Researcher: How does a small helical protein grip a surface where exposed hydrophobic side chains lie among arginines and carboxylates? That is the problem at this site on the nitrogen regulatory IIA component of the PTS system from Alphaproteobacteria.

The target sequence is MPNLGELLRPNSVIYRVKGVGRKEVLANLAKLAADAFGADQSLVYENALAREALGGTGVGDGVAVPHARIKDLEKSCGVFALLETPVDFEAPDGKPADLVFLLLSPEDSGADHLKALAKITRALRQPNLRASLRAARSSEALLAVLTAVEREEVA

The starting binder is SPEEEEIEDMIEQLKVIVEVFEEFIKEFDEEDEEDFEDDEDFEFFVSLFIILILDFLEDLERKARRRRQ

Folding the sequences together gives this model.
């Protein structure tokens, strides 16, 4: 199972992203996925939005995990954003999201997609991680916080 | 066979969903005192469970669509 840092690159983590609604946020994240990983920008946007239409991906406490399986993607990858203004992702606690992790997986990833979703959600469930992310003042700081999650497993 | 591989993939995805549920139950059993965010942990779990189920159903629908073509 990939670590969060293995899903991310410096240019797939963004500080203070603007957006008024889910569509605008997803469009911005799709562009970042294209820039950082060469993903098909239109396909990322369309598939993520179609998934949101089945039921929002907000998980509470300002966290959302939008996601999509993408045809012709070779490797799972992620885009993380701290939003300047929280946006509604239909979380059960009614809170709009400011911490958004977009997961993209190969179309044939099967269970690996689900394992990655579970790992991302469990990490962002931790209050200390959310606080550290919200305190970050740059994309580099956000990436450092997300990458540090993996250092807890010291041999 | 391709049919067996598809069934095994579906079983594997369902096993992941069950594992997430079992791990969450273990976390509740390990908390002897209710002195912090138990309700928030429950909402995260329910949200994650629904997210995994909806993704699984979408994957099944896509596979069913291929068979009709």
């Amino acid at each position: 199972m990939p670590n969060l840092g293995e899903l991310l690159r410096p240019n797939s983590v963004i500080y203070r992203v603007k957006g008024v609604g889910r569509k605008e946020v997803l469009a911005n994240l799709a562009k970042l996925a294209a820039d950082a990983f060469g993903a098909d920008q239109s396909l990322v946007y369309e598939n993520a939005l179609a998934r949101e239409a089945l039921g929002g991906t907000g998980v509470g406490d300002g966290v959302a995990v939008p996601h999509a399986r993408i045809k012709d993607l070779e490797k799972s990858c992620g885009v993380f954003a701290l939003l300047e203004t929280p946006v509604d992702f239909e979380a059960p606690d009614g809170k709009p999201a400011d911490l958004v992790f977009l997961l993209l997986s190969p179309e044939d990833s099967g269970a690996d997609h689900l394992k990655a979703l579970a790992k991302i959600t469990r990490a962002l469930r931790q209050p200390n991680l959310r606080a550290s992310l919200r305190a970050a003042r740059s994309s580099e700081a956000l990436l450092a916080v997300l990458t540090a999650v993996e250092r807890e497993e010291v041999a | 066979s391709p049919e067996e591989e598809e069934i095994e993939d579906m079983i594997e995805q369902l096993k992941v969903i069950v594992e997430v549920f079992e791990e969450f139950i273990k976390e509740f059993d390990e908390e002897d005192e209710e002195d912090f965010e138990d309700d928030e942990d429950f909402e995260f779990f329910v949200s994650l469970f629904i997210i995994l189920i909806l993704d699984f159903l979408e994957d099944l629908e896509r596979k069913a669509r291929r068979r009709r073509q």

Modeller: Two binder helices meet the site, covering hydrophobic target residues such as Val59 and Leu114 and pairing acids with its Arg69, Arg122 and Arg125. All structures and binding changes here are computed, not measured. Each variant is compared with the incumbent, the best design so far.

Researcher: What do E37D and L48Q do together?

Modeller: Predicted binding is much weaker. Binder position 37, in a loop, makes no lasting contact either way. In the second helix, Leu48 rests against target Ala118 and Thr121, whereas glutamine hydrogen-bonds to the Ala118 backbone and to Thr121. These contacts don't explain the loss, and neither mutation is isolated.

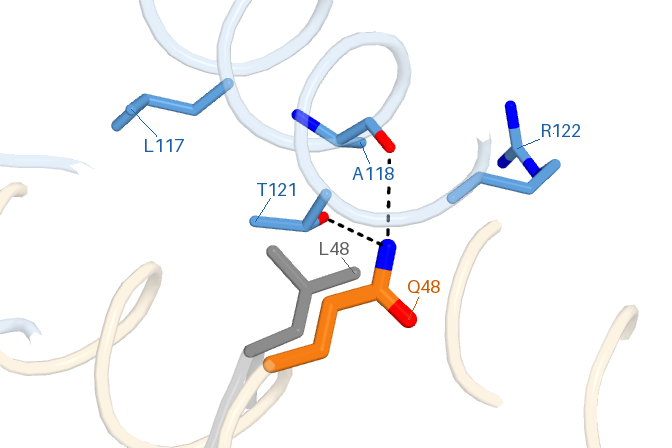
L48Q is shown near target Leu117, Ala118, Thr121 and Arg122, with the old side chain gray, the new one orange and target residues blue. Only one of the repeated predictions is pictured each time, with dashes for its possible hydrogen bonds; only those that persist from model to model count as bonds in the text.

Researcher: How about E27R, E40L and L48F?

Modeller: That variant scores below the incumbent. Arginine at binder position 27 gives up a salt bridge to target Arg125, a plausible cost. Leu40 removes an acid beside target Asp61 but loses contact there, while Phe48 additionally reaches target Leu117.

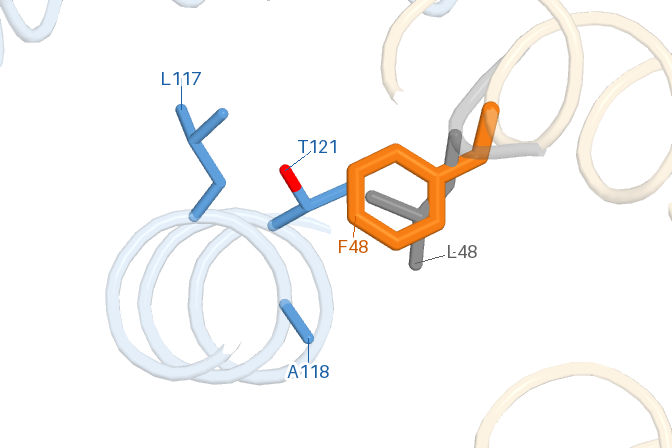
L48F is shown with target Leu117, Ala118 and Thr121.

Researcher: And I50K alone?

Modeller: Predicted binding is essentially unchanged, so the starting design stays. Neither residue at this position in the binder's second helix keeps hold of the target.

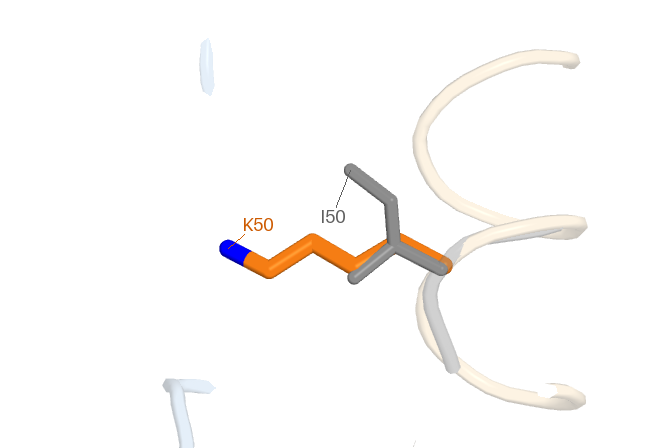
I50K is shown with no target residue close enough to draw.

Researcher: What happens with Q13N, F44Y and E58K?

Modeller: They are predicted to destabilize the complex severely. In the incumbent, Gln13 hydrogen-bonds to target Arg69, Phe44 lies across a patch including target Val59, Val63 and Leu124, and Glu58 touches target Leu54. The variant cannot be placed reliably, so its contacts and the cause are unknown.

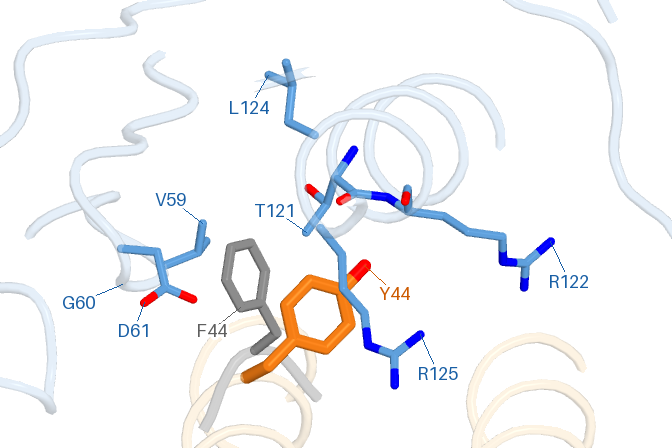
F44Y is shown with target residues including Val59, Thr121, Leu124 and Arg125.

Researcher: What about I51T?

Modeller: It is expected to be a weaker binder. Ile51, in the binder's second helix, sits against target Thr57. Threonine only grazes target Arg51, Val59, His67 and Leu117, suggesting it is too small or polar to fill this space.

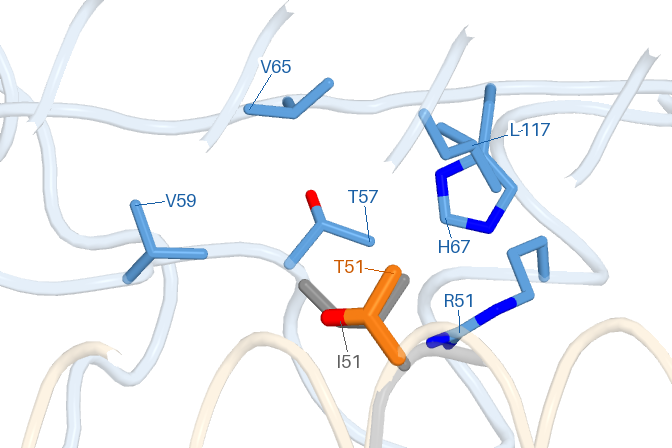
I51T is shown among target Arg51, Thr57, Val59, Val65, His67 and Leu117.

Researcher: Suppose we combine L52K and D55A.

Modeller: Predicted binding is far weaker, with no dependable pose. Binder Leu52 had covered target Leu114 and Leu117, while Asp55 formed a salt bridge to target Arg69 and a hydrogen bond to His113. Putting charge against leucines and removing a paired acid could each hurt.

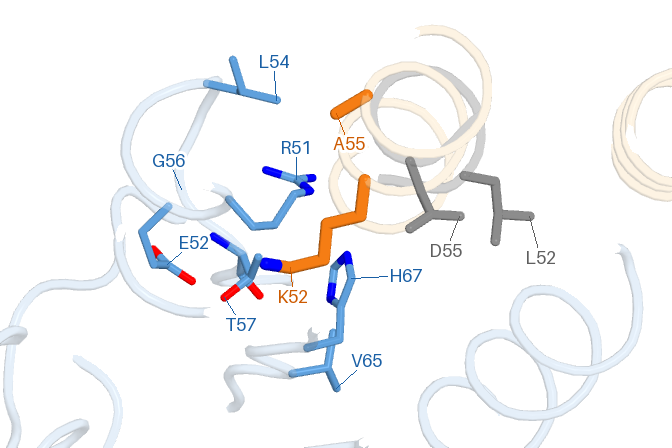
D55A and L52K are laid onto the earlier design's pose, near target Arg51, Thr57, Val65 and His67.

Researcher: What comes of F21R, F44Y and I50K?

Modeller: This variant is expected to be a stronger binder and becomes the incumbent. Tyr44 retains phenylalanine's contacts with target Val59, Thr121 and Arg125, loses others, and adds a hydrogen bond to the Leu124 backbone. Binder positions 21 and 50 stay off the target, while Asp9 gains a hydrogen bond to the target's Ala111 backbone. Tyrosine's hydroxyl may help, but the three mutations share the result.

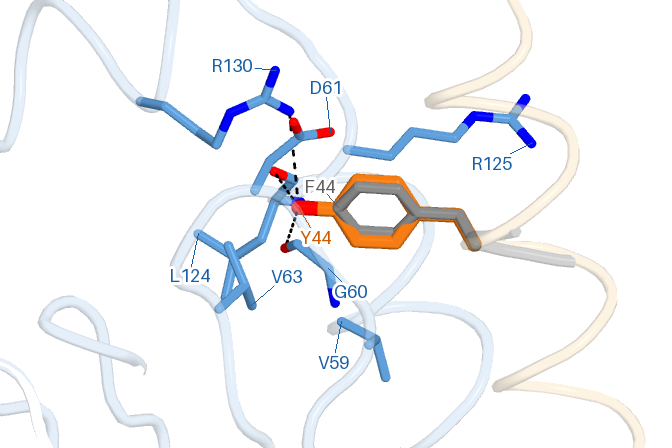
F44Y is shown with target residues including Val59, Asp61, Leu124 and Arg125.

Researcher: On that background, what does E23N do?

Modeller: It is predicted to destabilize the complex. Glu23, in the binder's first helix, forms a salt bridge with target Arg122. Shorter, neutral asparagine loses contact, suggesting that the charge pair matters.

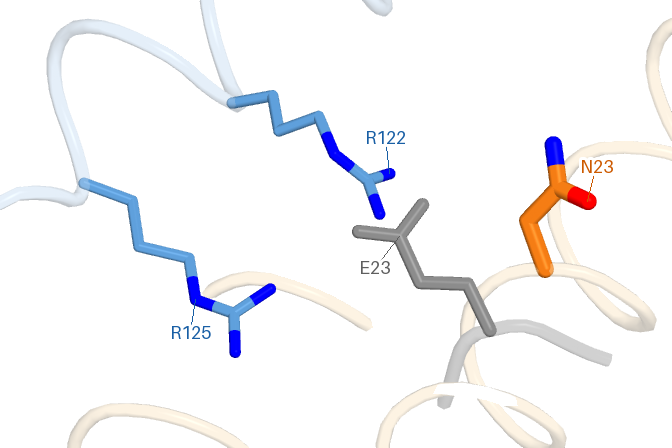
E23N is shown with target Arg122 and Arg125.

Researcher: And D59S with R66A?

Modeller: The pair scores far below the incumbent. Binder Asp59 lies against target Arg69, which serine scarcely reaches, and Ala66 loses arginine's salt bridge to target Asp108. Both remove complementary charge near the binder's C-terminus, though their separate costs are unknown.

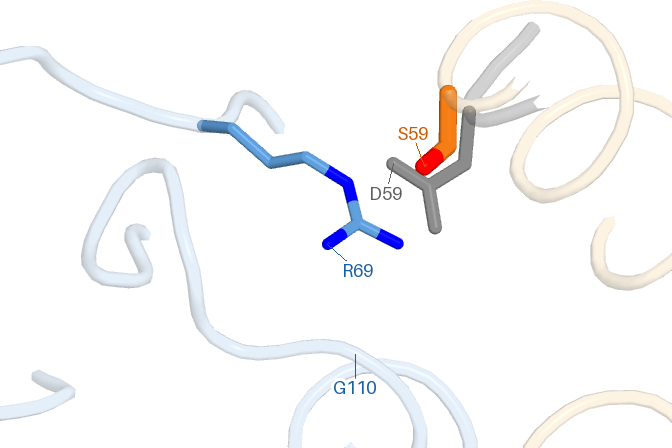
D59S is shown with target Arg69 and Gly110.

Researcher: How does Y44S fare?

Modeller: Predicted binding is weaker. Serine hydrogen-bonds to the target's Val59 backbone and still touches Arg125, but loses the ring's packing against Val59 and Thr121 and its bond to Leu124. A hydroxyl apparently cannot substitute for a broad aromatic surface.

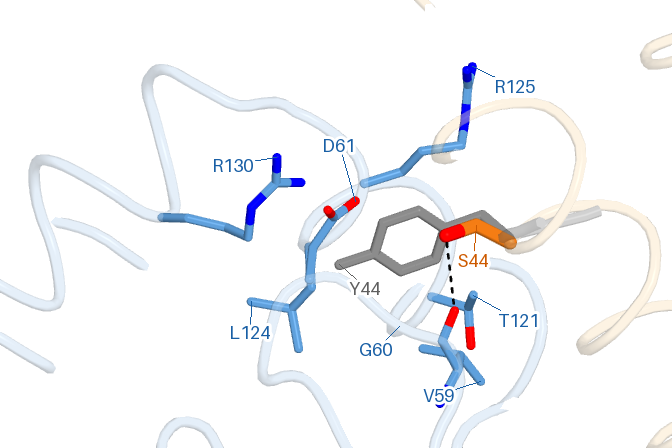
Y44S is shown with target residues including Val59, Thr121, Leu124 and Arg125.

Researcher: What about E12P, E23S and E40Q?

Modeller: Expect a much weaker binder. The three glutamates had formed salt bridges with target Lys115, Arg122 and Arg130, respectively, and their replacements only brush the target. Proline may also distort the binder's first helix.

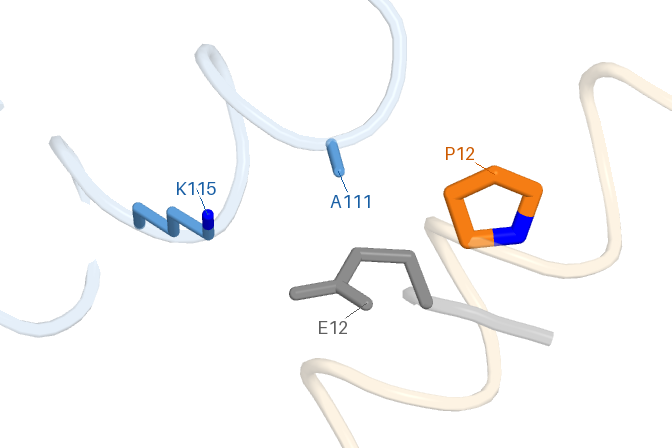
E12P is shown with target Ala111 and Lys115.

Researcher: What does I51L change?

Modeller: It scores below the incumbent. Leucine keeps the contact with target Thr57 and adds Val59 and Val65, yet binder Glu27 loses its salt bridge to target Arg125. Perhaps the different branching shifts the binder, so extra local packing need not help.

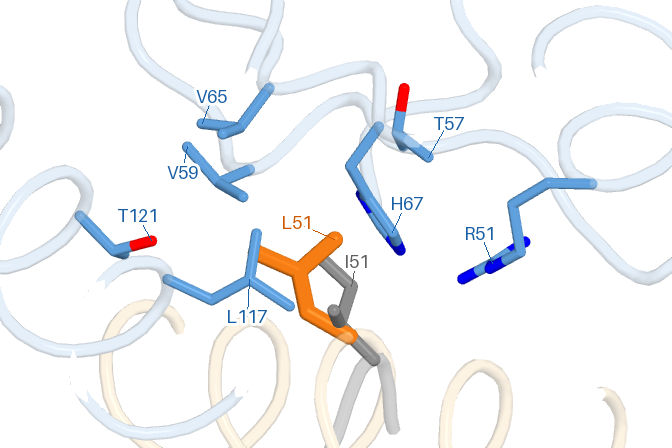
I51L is shown with target residues including Thr57, Val59 and Val65.

Researcher: And E23D, F45L and E58D?

Modeller: Together they are predicted to destabilize the complex greatly. Binder Asp23 keeps its charge but hardly reaches target Arg122, Leu45 loses phenylalanine's contact with target Arg125, and Asp58 settles against target Leu54. Reach may matter at position 23, although this variant cannot establish that.

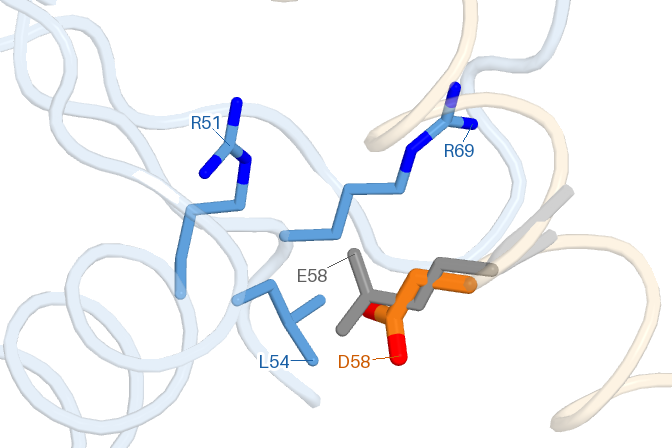
E58D is shown with target Arg51, Leu54 and Arg69.

Researcher: What does S47G do?

Modeller: It is predicted to stabilize the complex, and is carried forward. Binder Ser47 presses against target Val59 and Pro92, while glycine only skims them. Binder Val46 now meets Pro92 and Tyr44 meets target Gly60, so removing the side chain may let the second helix sit closer to these loops.

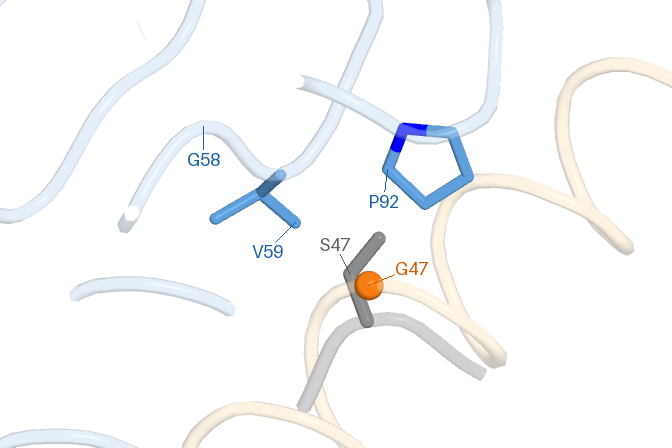
S47G is shown with target Gly58, Val59 and Pro92.

Researcher: What about L48Q paired with E58I?

Modeller: Predicted binding is stronger, and both mutations join the incumbent. Binder Gln48 keeps leucine's contact with target Thr121 and adds a hydrogen bond to it. Ile58 gives up a salt bridge to target Arg69 but offers target Leu54 a hydrophobic partner. L48Q also appeared in a much poorer variant, so its effect may depend on context, and neither mutation earns the credit alone.

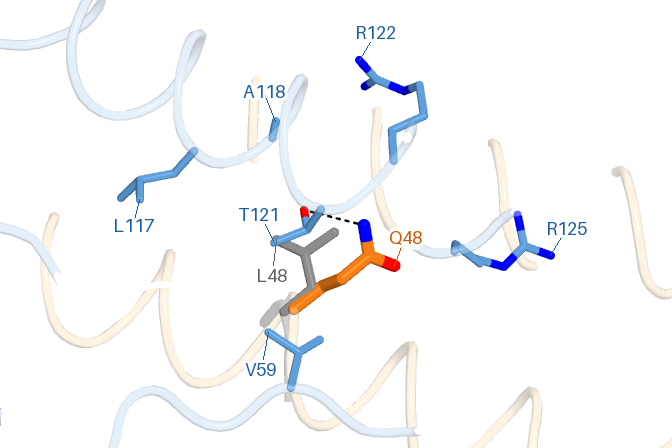
L48Q is shown with target residues including Ala118, Thr121 and Arg122.

Researcher: And D9F, G47H and I51F?

Modeller: That variant scores far below the incumbent and has no trustworthy pose. It replaces binder Asp9, which bonds to the target's Ala111 backbone, and puts rings where Gly47 approaches target Pro92 and Ile51 meets target Thr57. Crowding is plausible but unconfirmed.

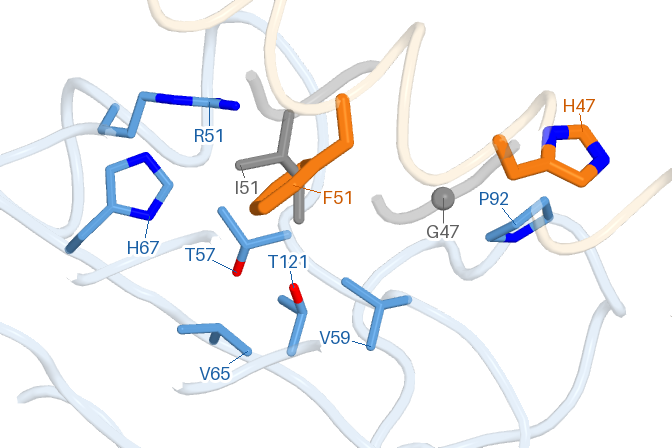
I51F and G47H are shown with target residues including Thr57, Val59 and Pro92.

Researcher: Which design is best overall?

Modeller: The one carrying F21R, F44Y, S47G, L48Q, I50K and E58I, with a confidently modelled interface and predicted binding far stronger than at the start.

Its sequence is SPEEEEIEDMIEQLKVIVEVREEFIKEFDEEDEEDFEDDEDFEYFVGQFKILILDFLIDLERKARRRRQ

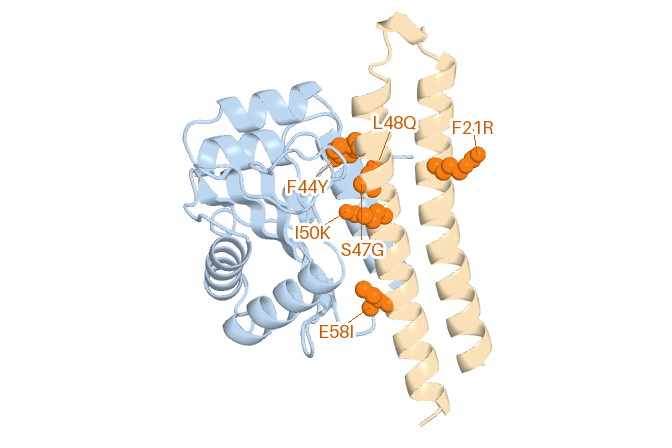
The final complex is shown with the target pale blue, the binder pale orange and side chains that differ from the start as orange spheres.

Researcher: So what does this target want from a binder?

Modeller: The predictions favor an aromatic ring at binder position 44 over target Val59 and Thr121, glycine at 47 beside the target's loops, isoleucine at 51 against Thr57, and glutamate at 23 reaching Arg122. Single mutations support those choices.

With less certainty, they favor keeping binder Val16, Ile17 and Leu52 over target Leu114, with acids at 12, 27, 55 and 59 facing target Lys115, Arg125, Arg51 and Arg69, respectively. Binder Gln48 and Ile58 are supported only as a pair, against target Thr121 and Leu54.

They argue against shrinking binder position 44, changing the shape at 51 or removing the charge at 23, and more tentatively against bulk at 47 or a charge at 52.